Interviewer: The target is a DsrE family protein from unclassified Allobranchiibius, possibly a single domain of it: MRIPDDQDPSVVMHLPDQTTLAAGLLSATNMRRELGQETVIEIVVQGAAVRHLCNDSDLSSTIKKTLLHGCTVAACGNSLRAQNLDPQLLIDGINVVPSAVAYVAQRQWRGAAYVRL

The starting nanobody, numbered sequentially along its chain, is: QVQLVESGGGLVQPGGSLRLSCAASGSIFSLTNMGWYRQAPGKQRELVAHITSKGTTGYADSVKGRFTISRDNAKNTVYLQMNSLKPEDTAVYYCNEVMIYYRGGRPLVSPGLGSWGQGTQVTVSS

The two are predicted to dock like this:
Amino acid sequence: MRIPDDQDPSVVMHLPDQTTLAAGLLSATNMRRELGQETVIEIVVQGAAVRHLCNDSDLSSTIKKTLLHGCTVAACGNSLRAQNLDPQLLIDGINVVPSAVAYVAQRQWRGAAYVRL
Amino acid sequence: QVQLVESGGGLVQPGGSLRLSCAASGSIFSLTNMGWYRQAPGKQRELVAHITSKGTTGYADSVKGRFTISRDNAKNTVYLQMNSLKPEDTAVYYCNEVMIYYRGGRPLVSPGLGSWGQGTQVTVSS
């Protein structure tokens, strides 16, 4: 099975605040280096911070580099709706979940390590 | 919550074609990644194809060149065009939201955490 399961090492980095997003992206890259290639590293973004997940964002190149380093980004769908974002601007490859906090809880129930910045 | 309704299945002869549809509800459909899965009797559900919110696609080796996934965000619908059907394609087909993860620099496509729909039966037999 190629789908991640409860026994695969995984980390969910929860970034609820837009002021920590740039530092969080750097931390995810550092985490990839230290934990190796087999760990699933996922950055969960909610609130106003989801505005940065668009191609016209100042952080767009940093986010794309983070994805290229094999980290995953998940955005809160409720937050995306609240921010009235143009879907055409969303960076390709970002996952969308209905609620970031519910998703983080579900990942922890399945054995993901929780890191909050 | 997103609700998903699959349709378009049926009985076809080998070499035939079918187009499956997946109607999704919810205001964030255009932002989500979507996939088609299938499950034959006695086998595990397997990913057939996926498409990102921006239209980037991927396929299982067993269907490359024969199946095409597409989406229409205005209609909240994902399609699977299935050509050159073989008896081995017989299964119940399901759509779902997908999560794309990375391990070792390669994508892993997982179903979302929501509930599966009832699926649509595809039967290929002479």

Designer: Every structure and change in binding here is computed rather than measured.

Interviewer: Does changing the binder's S to T at position 27, L to T at 31 and Y to K at 101 disrupt association?

Designer: Yes, severely, by prediction. The originals touch target R81, the L80/P87/V96 patch and the P4/V40/T72 patch, respectively. The candidate has no reliable pose, so I can't single out a cause.

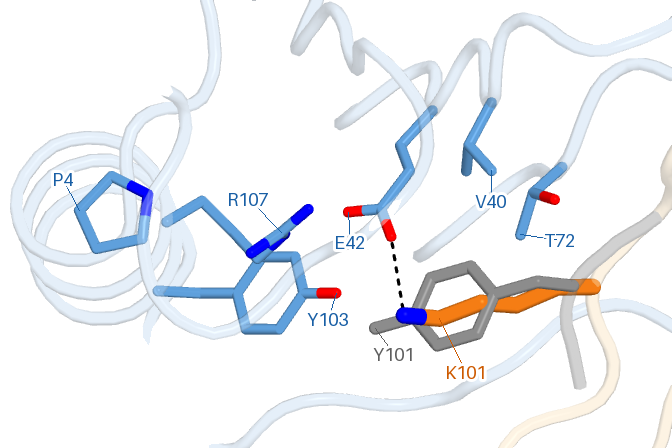
Y to K at 101 near target P4, V40 and T72, with old side chains gray, new ones orange and the target blue. These views use one predicted model apiece and draw its polar contacts as dashes; the text goes by what most predictions agree on, which may be fewer bonds.

Interviewer: R to W at position 103, L to V at 108, S to A at 110: good idea or bad?

Designer: Good; predicted affinity rises, and this becomes the template. Binder W103 gives up salt bridges to target D8 and E38 but spreads across R2, I3, P4, D8, E38 and V40. Binder V108 and A110 both meet target I3. Broader nonpolar packing may outweigh the lost charge pairing.

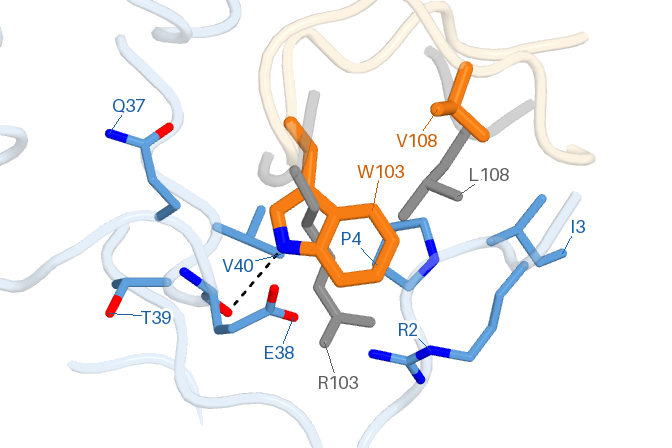
R to W at 103 and L to V at 108, with target I3, P4, E38 and V40.

Interviewer: Is Y to E at position 102 an upgrade?

Designer: No, it's a large predicted downgrade. The tyrosine rests on target L67 and G70, with a backbone hydrogen bond to T72. Glutamate loses that bond and only grazes the surface, which probably accommodates its charge poorly.

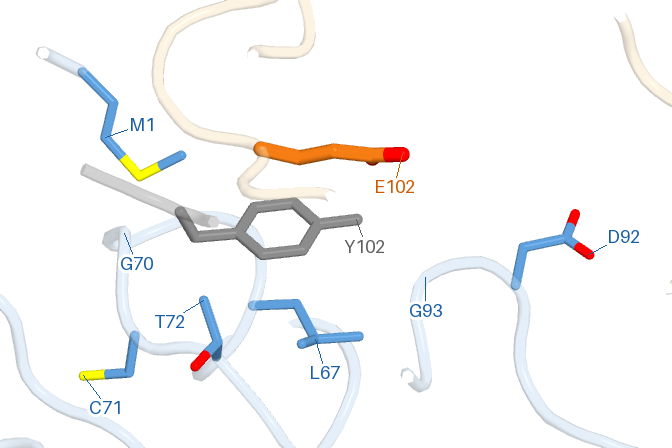
Y to E at 102, with target L67, G70 and T72.

Interviewer: Does K to N at position 54 gain or lose affinity?

Designer: It loses affinity in the model. Lysine hydrogen-bonds to the backbone of target Q88 and L90 and lies against D92. Asparagine, perhaps too short, makes no lasting contact, and the binder's pose changes.

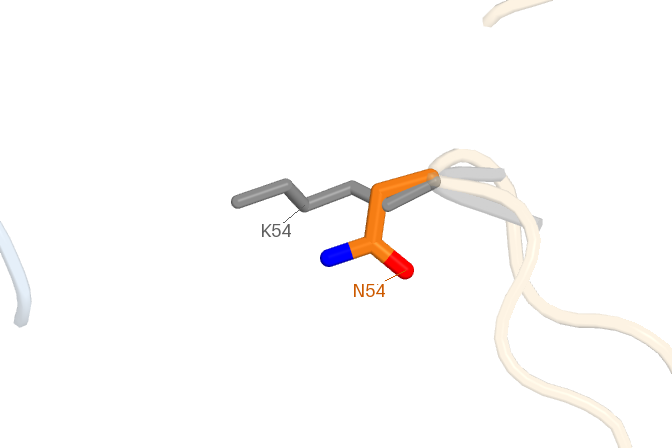
K to N at 54, with the old binder overlaid on the new pose and no target residue near enough to draw.

Interviewer: Does W to I at position 103 disrupt association?

Designer: Yes, the prediction weakens. Isoleucine keeps only target P4 and V40, losing the hydrogen bond to E38's backbone. Being hydrophobic apparently isn't enough here.

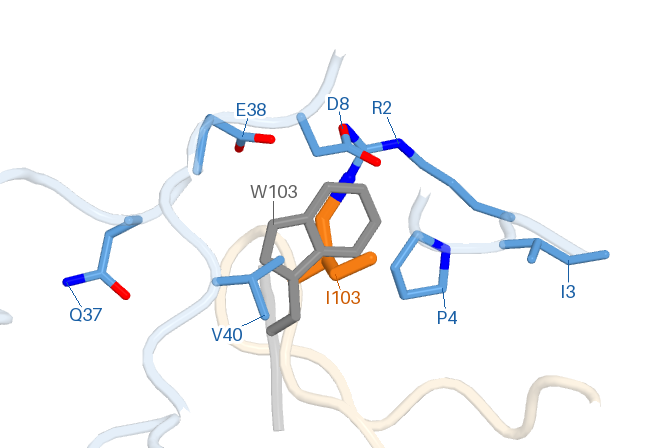
W to I at 103, with target P4, E38 and V40.

Interviewer: How about T to N at position 56, Y to R at 101 and R to Y at 106?

Designer: A bad idea; predicted binding drops. Position 56 loses its hydrogen bond to target D92, and 106 leaves target M1. Arginine at 101 only brushes target P4, V40 and T72, a patch that may dislike charge. Any of the three could contribute.

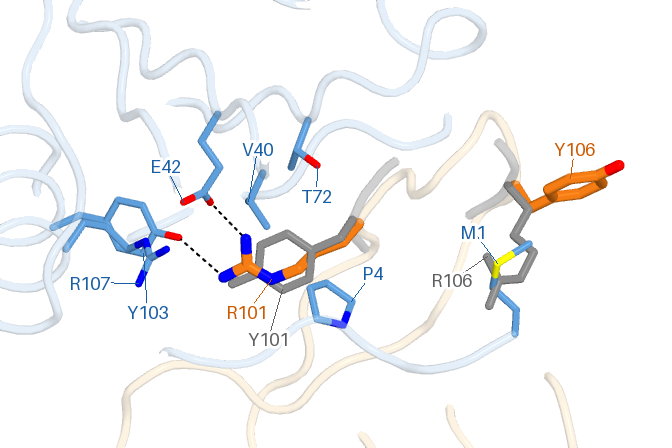
Y to R at 101 and R to Y at 106, with target M1, P4, V40 and T72.

Interviewer: Do L to M at position 31, T to W at 32 and Y to V at 101 improve on the template?

Designer: No, it's a predicted sideways move, so the template stays. Methionine keeps leucine's contacts, and tryptophan adds packing and a hydrogen bond at target V96. Valine retains only target V40. Gains and losses may cancel.

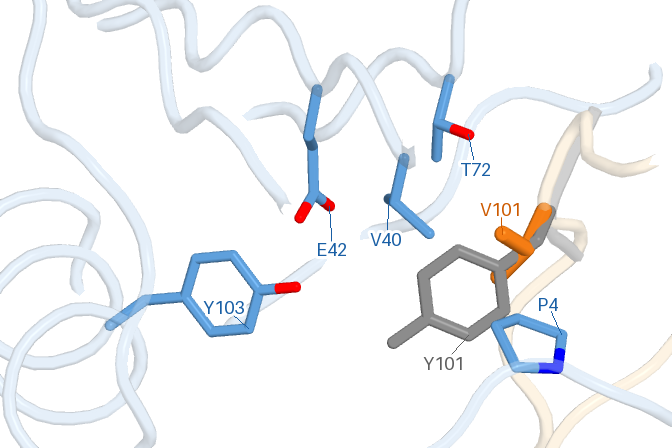
Y to V at 101, with target P4, V40, E42 and T72.

Interviewer: What happens to affinity with T to H at position 56, I to T at 100 and Y to N at 102?

Designer: Computed affinity is conserved, and the template is unchanged. The backbone bonds from 100 to target N95 and from 102 to target T72 survive. Binder N33, T52 and position 56 lose hydrogen bonds, perhaps offset by new ones from binder N102 to target R32 and L67, and a salt bridge from binder K54 to target D92.

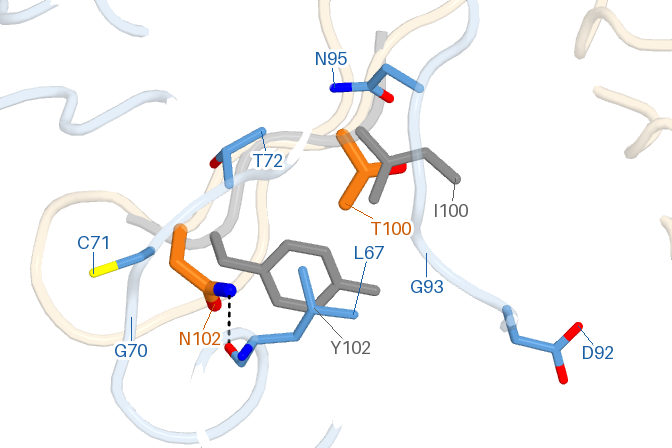
Y to N at 102 and I to T at 100, with target L67, T72 and N95.

Interviewer: Does L to Y at position 31 disrupt association?

Designer: No, association is predicted to improve, and this is the new template. Tyrosine keeps leucine's packing on target L80, P87 and V96, adds L85, and hydrogen-bonds to the backbone of L80 and L85. A nonpolar ring with a polar tip seems to suit this patch.

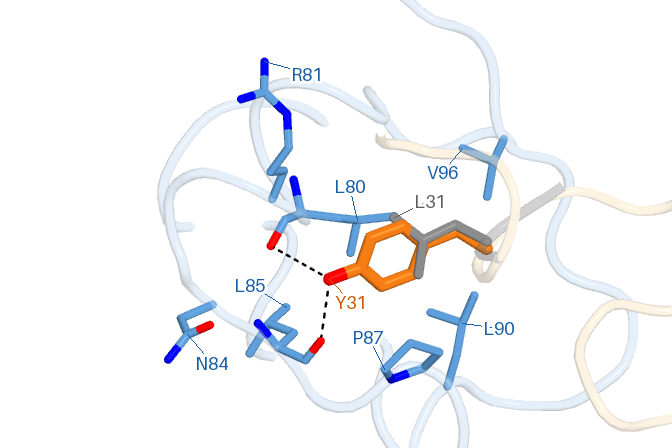
L to Y at 31, with target L80, L85, P87 and V96.

Interviewer: I to L at position 100, G to R at 104, R to G at 106: good or bad?

Designer: Good; modelled affinity rises, and all three carry forward. Position 100 keeps its backbone bond to target N95, while 106 leaves target M1. Binder R104 adds a salt bridge to target E38, despite the like charge of target R2 nearby. That bridge is a plausible contributor, though it isn't isolated.

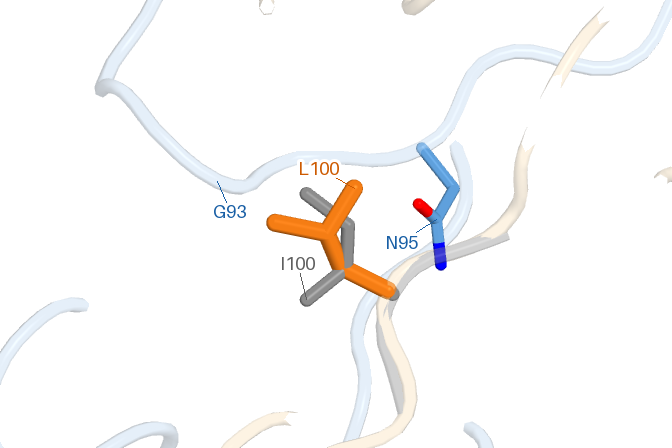
I to L at 100, with target G93 and N95.

Interviewer: Is the candidate with Y to I at position 31, N to F at 33 and V to T at 108 an upgrade?

Designer: No, it's a steep downgrade in the model. Isoleucine loses target L80 and L85, and phenylalanine packs against target I94 and N95 without asparagine's hydrogen bonds. Position 108 still touches target M1, so I suspect the first two substitutions.

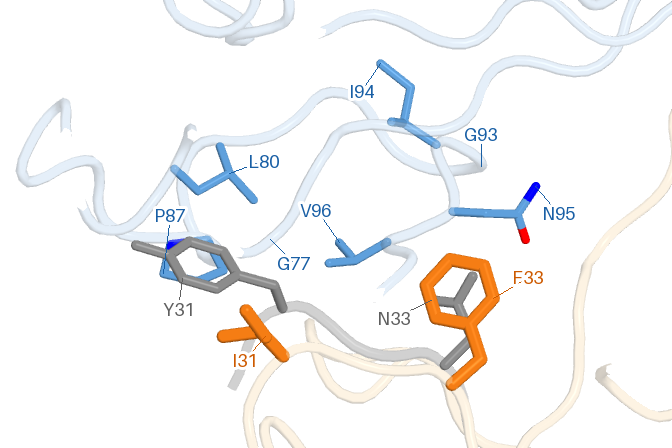
Y to I at 31 and N to F at 33, with target L80, P87, I94 and N95.

Interviewer: Does Y to V at position 102 gain or lose affinity?

Designer: Neither; predicted affinity holds, and we keep the template. Valine trades packing on target L67, G70 and G93 for H69, with backbone bonds to R32 and T72. Tyrosine, asparagine and valine all keep the T72 bond while glutamate doesn't, so it may matter more than the ring.

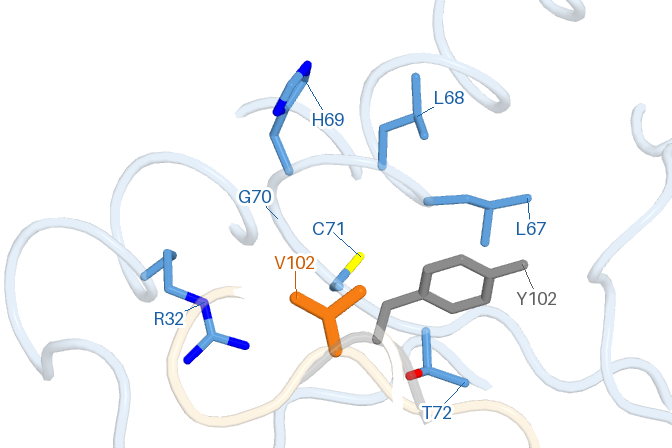
Y to V at 102, with target R32, H69 and T72.

Interviewer: Does W to K at position 103 disrupt association?

Designer: Yes, it's expected to. Lysine forms a salt bridge with target D8 but sits near the positive R2 and loses tryptophan's broad packing. Binder R104 also loses its bridge to target E38.

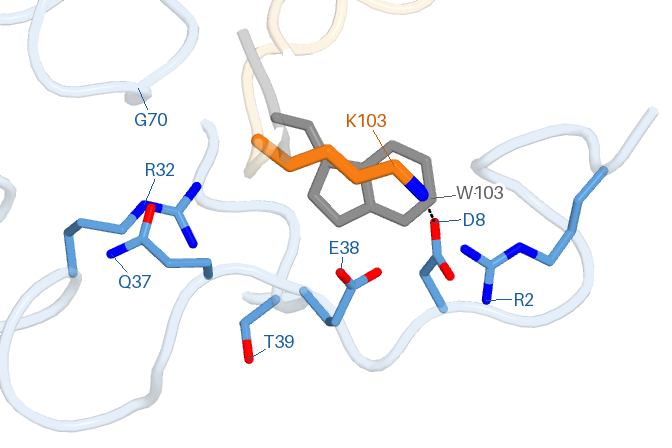
W to K at 103, with target R2, D8 and E38.

Interviewer: And K to Y at position 54, W to K at 103 and R to G at 104?

Designer: A bad idea; predicted binding drops sharply. Tyrosine touches target D92 but lacks lysine's bonds to Q88 and L90. Position 103 again loses coverage, and glycine cannot bridge to target E38. The drop exceeds that from the 103 substitution alone, suggesting the other two add a cost.

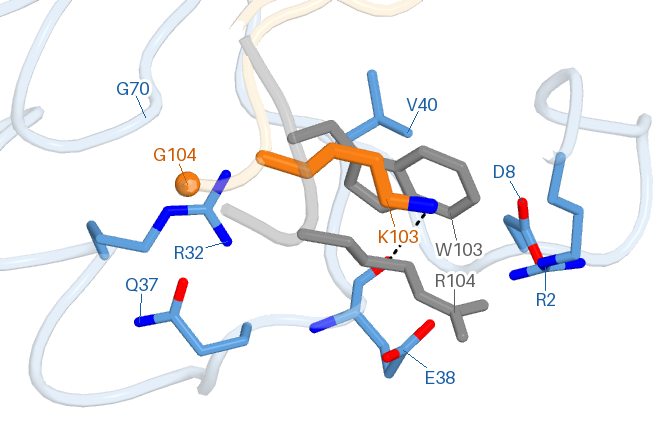
W to K at 103 and R to G at 104, with target R2, D8 and E38.

Interviewer: Are Y to F at position 31, Y to H at 101 and P to G at 111 an upgrade?

Designer: No, they're a computed downgrade. Phenylalanine still packs but, lacking the hydroxyl, makes no bonds to target L80 and L85. Histidine keeps target P4 while losing V40 and E42. Proline had little contact to lose, though glycine might loosen the loop. Their separate effects are unknown.

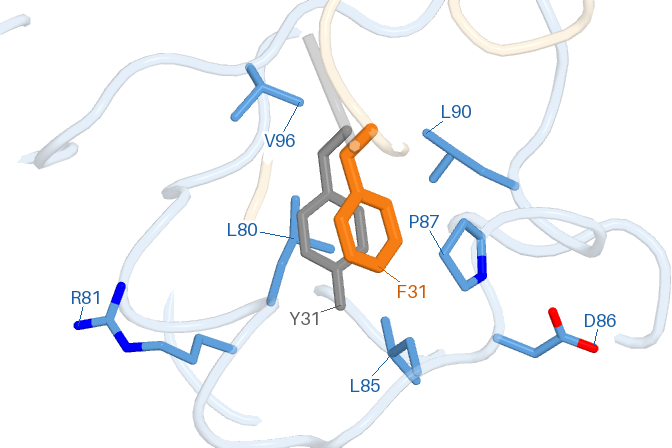
Y to F at 31, with target L80, L85, P87 and L90.

Interviewer: Does affinity rise or fall with Y to L at position 31, W to R at 103 and V to S at 108?

Designer: It falls a long way in the prediction. Leucine forfeits the bonds to target L80 and L85, and arginine swaps broad packing for a bridge to target D8, close to the positive R2. Serine's new bond to target R2's backbone apparently can't compensate.

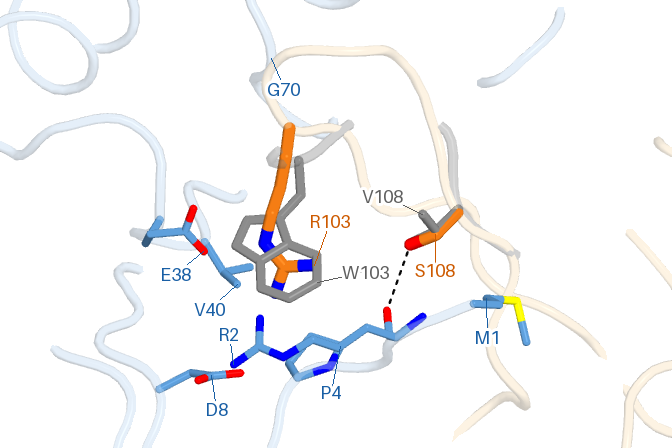
W to R at 103 and V to S at 108, with target M1, R2 and D8.

Interviewer: Do S to N at position 30, Y to D at 31 and T to L at 56 disrupt association?

Designer: Yes, modelled association weakens. Position 30 leaves target P87, and 56 leaves target D92. Aspartate gains a salt bridge to target R81 but loses L80 and L85, probably a poor exchange.

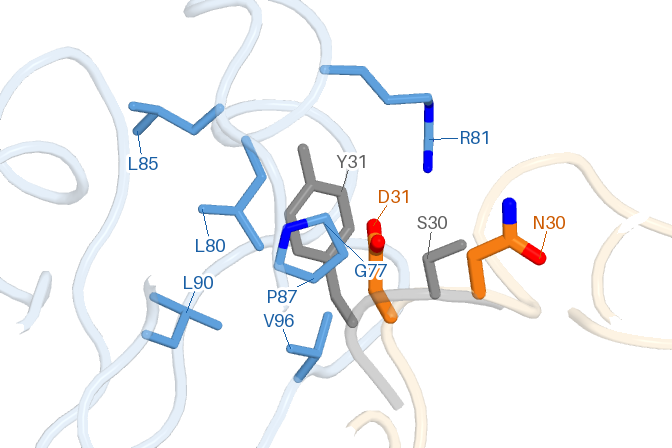
Y to D at 31 and S to N at 30, with target L80, R81, L85 and P87.

Interviewer: Which design comes out best?

Designer: The current template, with Y31, L100, W103, R104, G106, V108 and A110. It is predicted to bind far better than the start, with a confidently modelled interface: QVQLVESGGGLVQPGGSLRLSCAASGSIFSYTNMGWYRQAPGKQRELVAHITSKGTTGYADSVKGRFTISRDNAKNTVYLQMNSLKPEDTAVYYCNEVMLYYWRGGPVVAPGLGSWGQGTQVTVSS

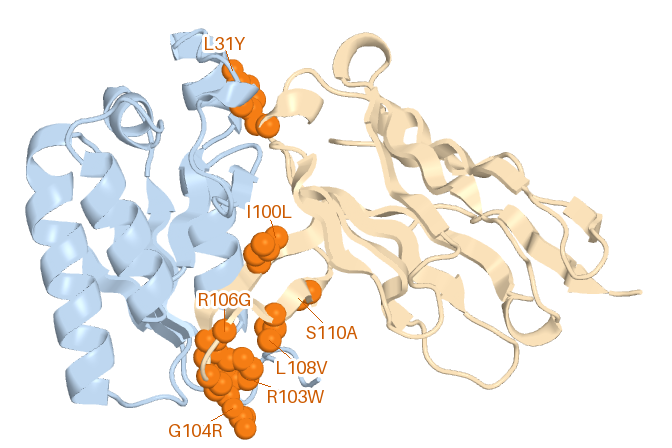
The final complex, target pale blue and binder pale orange, with side chains that differ from the start as orange spheres.

Interviewer: What does this target want from a binder?

Designer: The predictions favor two aromatics that both pack and hydrogen-bond: tyrosine at binder position 31, on the target's L80/L85/P87/V96 patch, and tryptophan at 103, spanning target R2 to P4, E38 and V40. They also favor lysine at 54, reaching the backbone of target Q88 and L90. Arginine at 104, beside target E38, and asparagine at 33, beside I94 and N95, look useful, though neither is tested alone.

Positions 100 and 102 tolerate several uncharged side chains, seemingly because their backbones do the bonding. The predictions argue against glutamate at 102, against trading W103 for something smaller or charged, and, less certainly, against positive charge at 101.